Side-chain choices in a minibinder for a UPF0291 protein

Our target is the UPF0291 protein SAMN02745178_01183, from the Terrabacteria group. Its binding site is mostly helical, a stretch of hydrophobic and aromatic side chains with polar and charged neighbors.

Here is the target sequence: MEKSKIDRINALAKKAKAIGLTERETAERDALRKEYLADMRAAFKQQLDSTYVQTADGAKIPYAEYAKLSKH

And here is our starting binder, 82 residues long: SGLADKLYNFVMKFLNFLKKTLSAKDLKEIRKLKSEAEEIIKEIEADDKDSPDFKEALKEEAKIVYDGILEKERTLEKIAAQ

This is the structural model for those sequences.
Amino acid sequence: MEKSKIDRINALAKKAKAIGLTERETAERDALRKEYLADMRAAFKQQLDSTYVQTADGAKIPYAEYAKLSKH
Amino acid sequence: SGLADKLYNFVMKFLNFLKKTLSAKDLKEIRKLKSEAEEIIKEIEADDKDSPDFKEALKEEAKIVYDGILEKERTLEKIAAQ
């Protein structure tokens, strides 16, 4: 999510506290908050799929494969 | 800046840590990240400035990241025990 959108979320929160939001501003805040949460979940999932571990014997394997092997 | 900014920046910090190949040497850093996540969760729970719905959404996201940190810590502990 772009920094400008994060800045807009914070600006709308400040305005809501100070003077309130219009219906359009409220809808904008809700849409940006949903986008923020979706972006964080996507980035988290993408990075977990890309992480590697190095085992004690020096082998480099995808984290997901290691976690699967080390569980039951 | 608000808790939304703080959580976003912390998540990016953890994702950046995950870009490297993880090994037993990373246990200290993952434990620091765990403590940081615990502090952020406490701040979200103490927050009275955001709407209840958004506060709960932030808390849920923070818990998902925290559980990811715990799983990585456990994995690195298993590697260190080998």

All the structures and binding effects we discuss are computed, so experiments might tell a different story.

At the start, the binder's first helix runs along target Y36, M40, F44 and Q47. Its third helix reaches from target R33, L37 and R41 to Y63 and Y66. Each step mutates the working design, meaning the best binder so far, and is judged against it.

1. For the A57F+I64M variant, the predicted affinity improves greatly. In the third helix, A57 touches only target L37, whereas phenylalanine spans R33, Y36 and L37, plausibly covering surface that a methyl group cannot. Position 64 gives up target F44 and just grazes R41. The ring looks the likelier contributor, but we cannot separate the two mutations. We carry both forward.

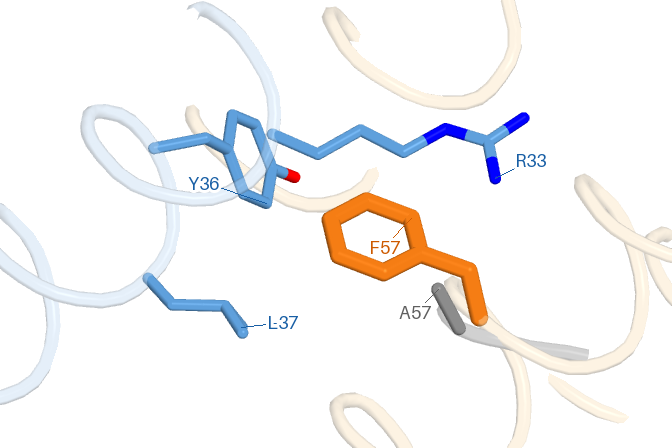
A57F beside target R33, Y36 and L37, with the old binder laid onto the new pose, the old side chain gray, the new one orange and target residues blue. The close-ups each come from a single predicted structure, whose polar contacts are dashed; only those that persist from model to model count as bonds in the text.

2. On G2L+F57W+E71F, the computed call is far worse. The binder shifts, and tryptophan lies against target L37, M40, R41 and F44, leaving R33 and Y36. Farther along that helix, position 71 loses its hydrogen bond to target Y63, while L2, near the binder's beginning, finds no lasting partner.

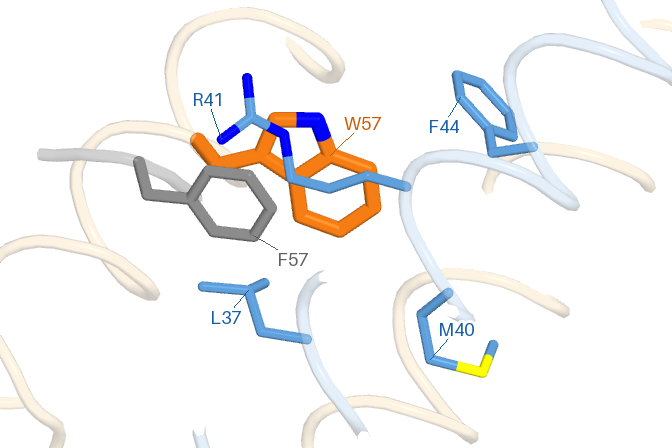
F57W with target L37, M40, R41 and F44, the old binder laid onto the new pose.

3. Note that L3M+E71F is expected to weaken the complex considerably. In the first helix, position 3 loses its backbone hydrogen bond to target N10. F71 only brushes target Y63, lacking the carboxylate that accepted a hydrogen bond there. Either loss could matter.

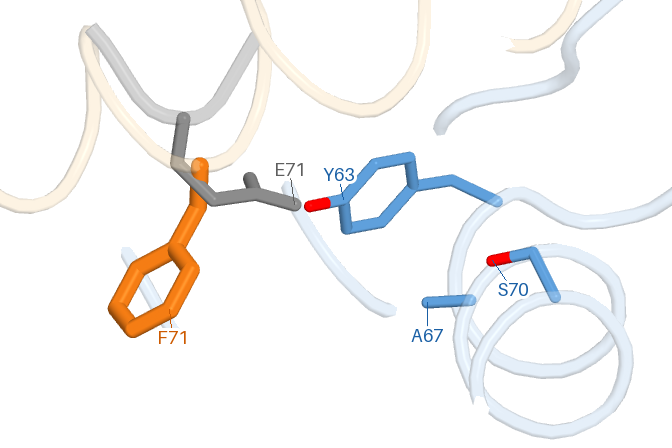
E71F with target Y63, A67 and S70.

4. The prediction for D5E+S51D lists its effect on binding as unfavorable. The longer acid at first-helix position 5 still pairs with target K3 and still sits near the like-charged D7. Loop position 51 loses a backbone hydrogen bond to target A13, and binder D53 loses its salt bridge to target R29, so the cost may lie around the loop.

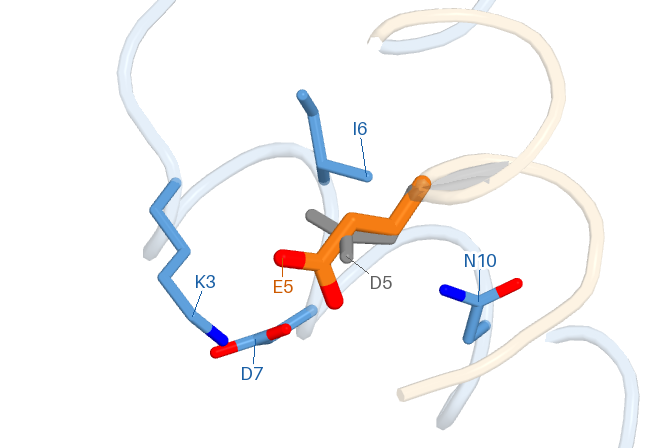
D5E with target K3, I6, D7 and N10.

5. For T21Q+T75F, the modelled affinity declines sharply. In the working design, T21 rests against target Y52, V53, Q54 and K60, and T75 hydrogen-bonds to target Y63. Larger residues might crowd these spots, but the variant cannot be placed reliably, so we have no new contacts to check.

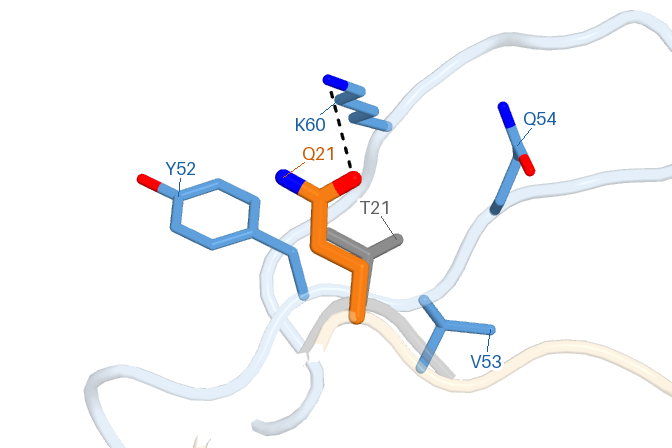
T21Q with target Y52, V53, Q54 and K60.

6. For F54W+K78Y, the call is much worse predicted binding. Both sit in the third helix. W54 keeps the same target neighbors, I9, A13 and R33, and Y78 adds packing against target Y66 and S70. However, the first helix loses backbone hydrogen bonds to target N10 and Y36, which may outweigh that gain.

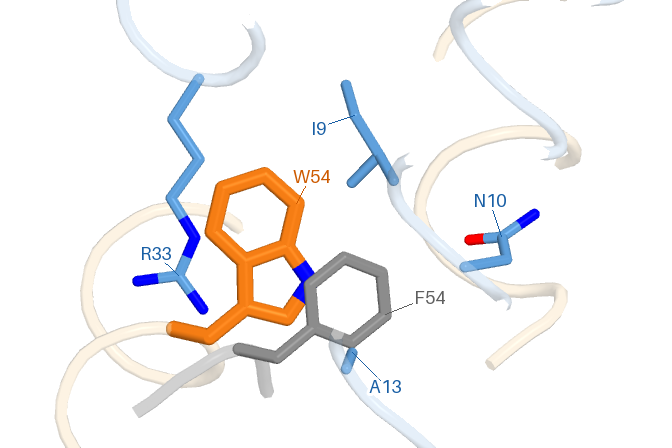
F54W with target I9, N10, A13 and R33.

7. D53E+K78E is expected to leave the complex about as stable as before. Either acid at position 53 forms salt bridges with target R29 and R33, suggesting that charge matters more than length here. E78 gains a hydrogen bond to target S70, while the first helix loses its bonds to target N10. We keep the working design.

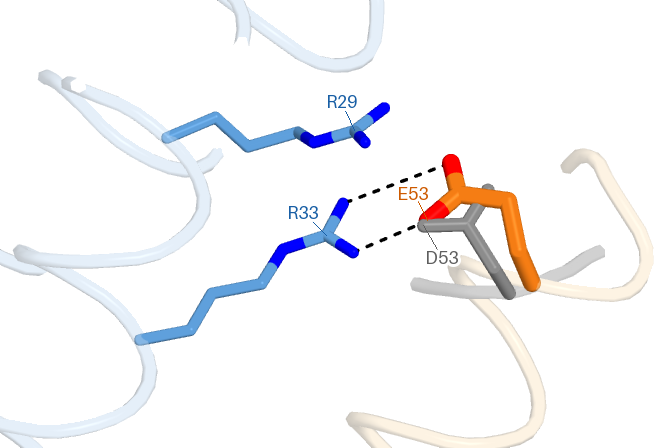
D53E with target R29 and R33.

8. The predicted effect of L18P+E61F on binding is roughly null. Proline, usually awkward in a helix, gives up position 18's contacts with target Q47 and T51. Meanwhile, position 61 extends its packing from target L37 to Y36 and M40 as well. Loss and gain may cancel, and neither mutation is kept.

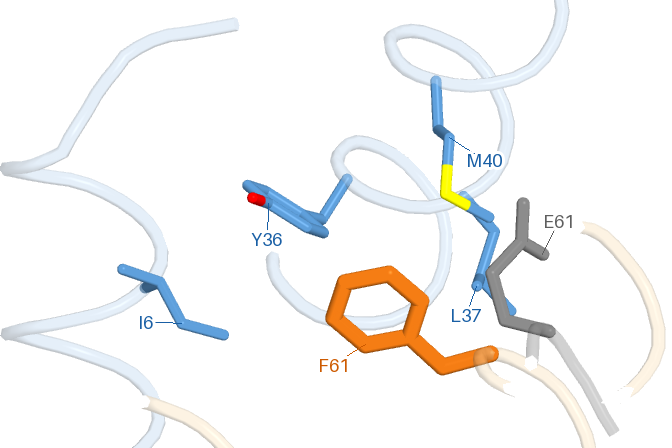
E61F with target I6, Y36, L37 and M40.

9. For V11F+S23Q+M64I, the computed affinity improves. In the first helix, F11 keeps valine's target partners M40 and F44 and adds A43, a nonpolar patch that suits a ring. The pose shifts, and the restored I64 packs against target L48 and Y63, while Q23 makes no stable contact. Better hydrophobic packing is a reasonable inference, though no mutation is isolated. All three join the working design.

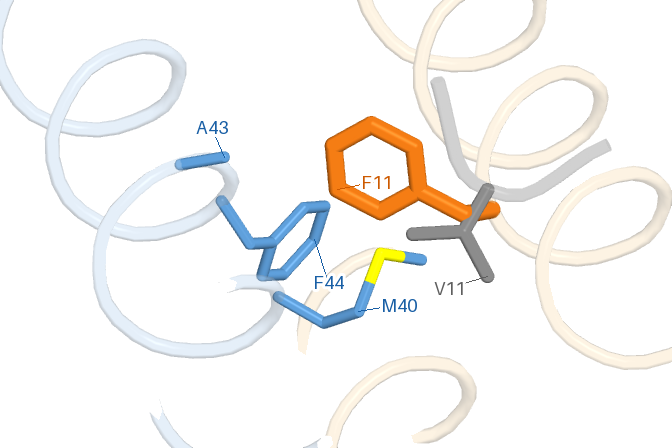
V11F with target M40, A43 and F44.

10. On L3Q+D67A, the modelled call is far worse. Q3 hydrogen-bonds to target R33 but abandons leucine's packing on A13 and backbone bond to N10. In the third helix, shortening binder D67 leaves only glancing contact with target A67. The interface seems to loosen at both ends.

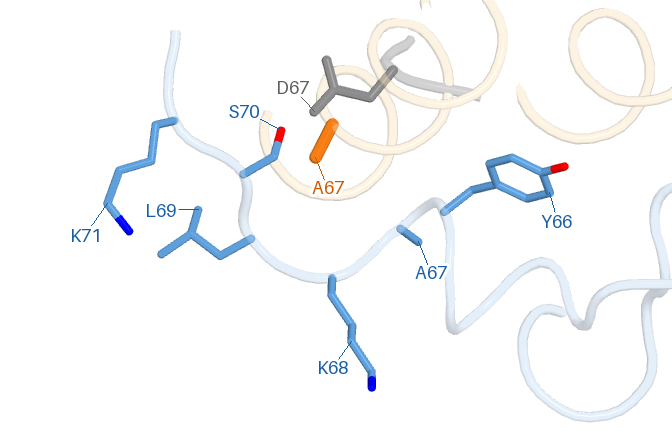
D67A with the target stretch from Y66 to K71.

11. Note that T21I+G68I is expected to weaken the complex. Position 21 stays against target Y63, and isoleucine at third-helix position 68 now packs there too, where glycine hardly reached. Binder I64 and V65 lose their contacts with that tyrosine, so the added bulk may displace its neighbors.

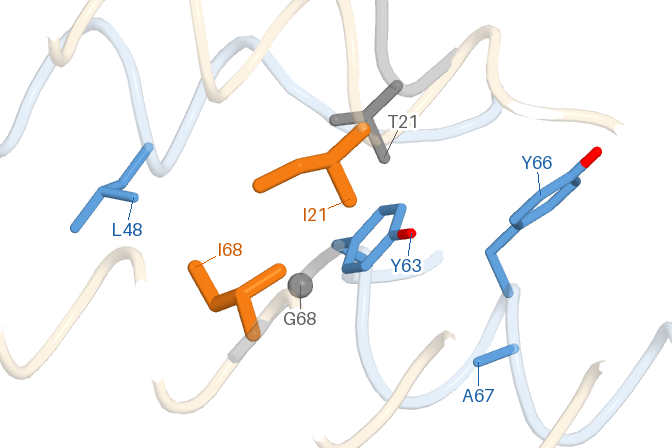
T21I+G68I with target L48, Y63, Y66 and A67.

12. The prediction for D5T+S51Y+I64L is unfavorable. T5 gains a hydrogen bond to target N10, and Y51 settles against target R33. But L64 only skims target L48 and Y63, where isoleucine packed. Side-chain branching may matter here, although the other mutations could share the blame.

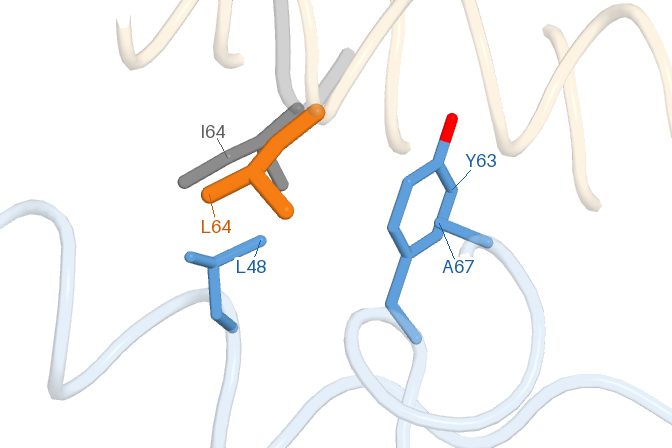
I64L with target L48, Y63 and A67.

13. For D50E+R74I, the predicted affinity holds about steady. Loop position 50 loses its backbone bond to target R33 and most of its contact with K17, and third-helix position 74 loses its bond to the backbone of target L69. The binder shifts, and new contacts, including a salt bridge from binder D5 to target K3, may compensate. The working design stays.

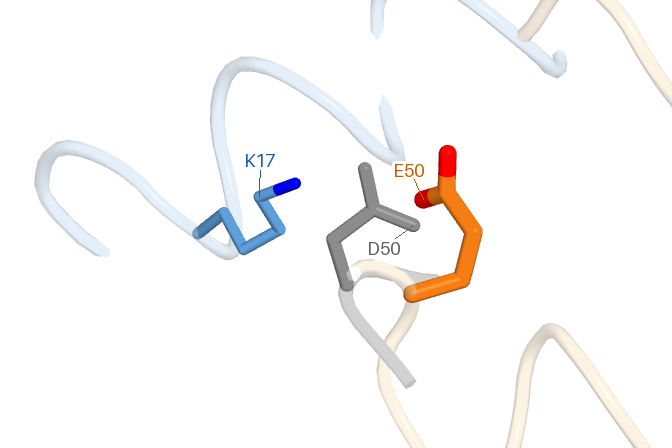
D50E with target K17, the old binder laid onto the new pose.

14. For E60F+E71F, the call is worse predicted binding. In the third helix, position 60 trades a salt bridge with target R41 for packing on F44. F71 still lies against target Y66, L69 and S70, but without the hydrogen bonds seen with glutamate. The rings apparently fail to repay those polar losses.

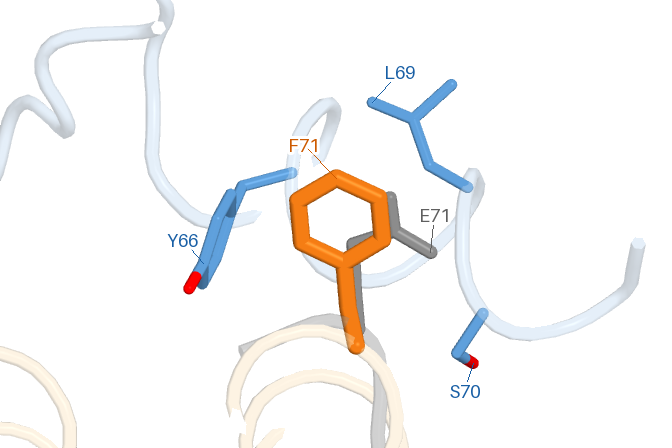
E71F with target Y66, L69 and S70.

15. G2Y+V65W is expected to weaken the complex severely. G2 scarcely meets target N10, while V65, in the third helix, packs against target F44 and makes a backbone hydrogen bond to Y63. Tryptophan may be too large there, but without a trustworthy pose for the variant, that remains a guess.

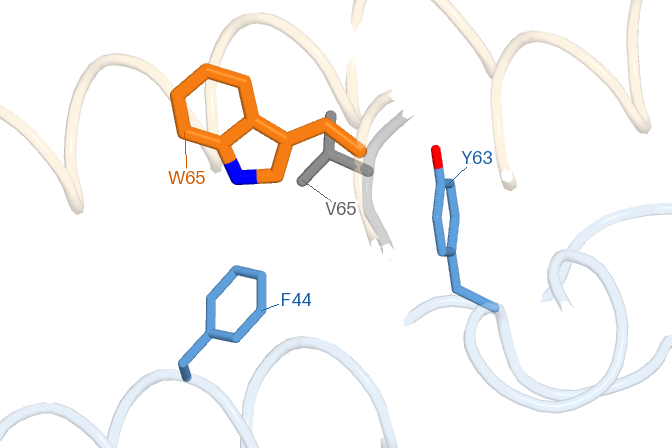
V65W with target F44 and Y63, the variant laid onto the earlier design's pose.

16. The computed effect of L3R+L7G on binding is strongly unfavorable. L3 contacts target N10 and A13, and L7 covers target Y36 and M40. Neither replacement holds a steady contact, and the pose moves. Glycine removes a hydrophobic side chain and may also destabilize the first helix.

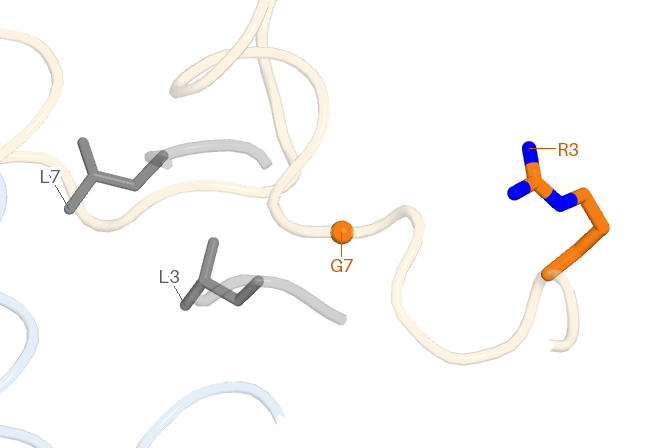
L3R+L7G, with the old binder laid onto the new pose and no target residue near enough to draw.

17. For L18I+E71W, the modelled affinity declines. Position 18 keeps target Y63 but exchanges L48 for F44 and T51. W71 retains the packing on target Y66, L69 and S70 and hydrogen-bonds to Y66, yet lacks glutamate's bond to the S70 backbone. Either change could be responsible.

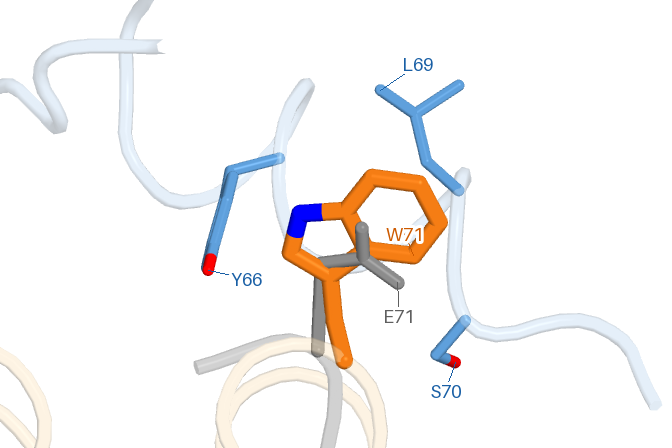
E71W with target Y66, L69 and S70.

18. On L7I+L18F, the computed call is far worse. I7 keeps target Y36 but loses M40. F18 adds target F44 and Q47 to leucine's partners, while binder L15 loses its hold on F44. The ring may be competing with a neighbor for the same surface.

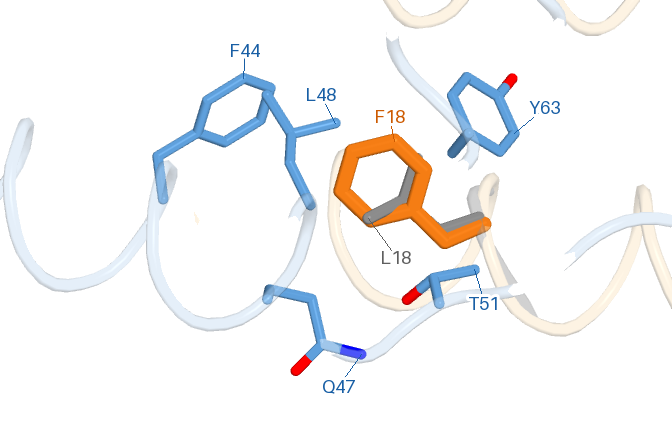
L18F with target F44, Q47, L48, T51 and Y63.

19. Note that A4E+E71F is expected to weaken the complex. E4 gains a salt bridge to target R33, but both it and binder L3 lose their backbone bonds to target N10. F71 again packs without hydrogen bonding. The new charge pair seems too little to offset these losses.

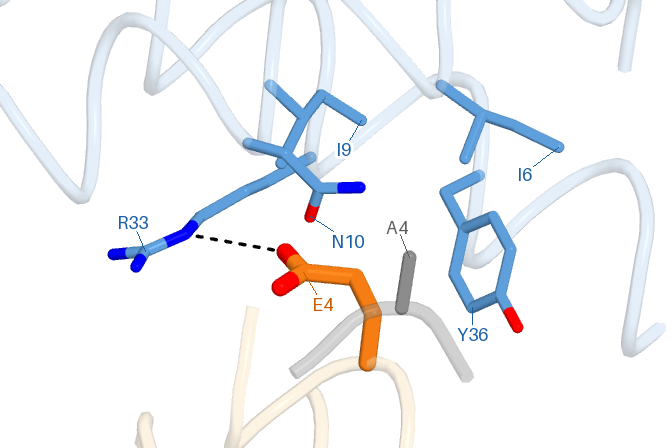
A4E with target I6, I9, N10, R33 and Y36.

The best design overall is the one from step 9. It differs from the start by V11F+S23Q+A57F, with position 64 back at isoleucine, and is predicted to bind far better, in a confidently modelled pose.

Here is its sequence: SGLADKLYNFFMKFLNFLKKTLQAKDLKEIRKLKSEAEEIIKEIEADDKDSPDFKEFLKEEAKIVYDGILEKERTLEKIAAQ

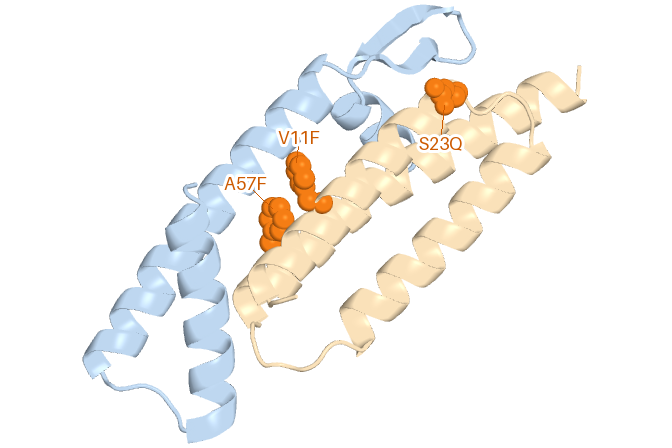
The whole final complex, target pale blue and binder pale orange, with V11F, S23Q and A57F as orange spheres.

So what does this target want? Our mutations always come in groups, so preferences at single positions are inferences. The predictions favor a hydrophobic center, with binder F11 over target M40, A43 and F44, and binder F57 over target L37, M40 and R41. Around it, they favor leucines at binder positions 3, 7 and 18, a small residue at 4, isoleucine at 64 against target L48 and Y63, and valine at 65.

Toward the edges, the predictions favor polar contacts: backbone hydrogen bonds from the first helix to target N10, acids at binder positions 53 and 60 facing target R33 and R41, and glutamate at 71 bonding near target Y66 and S70. They tolerate variants with a longer acid at 50 or 53. They disfavor every combination tried that replaces binder L3 or L7, puts an aromatic ring at 71, or introduces tryptophan at 54, 57 or 65. In these models, extra bulk seems to pay where it covers the target's nonpolar center, and seldom where it displaces a well-placed neighbor or polar partner.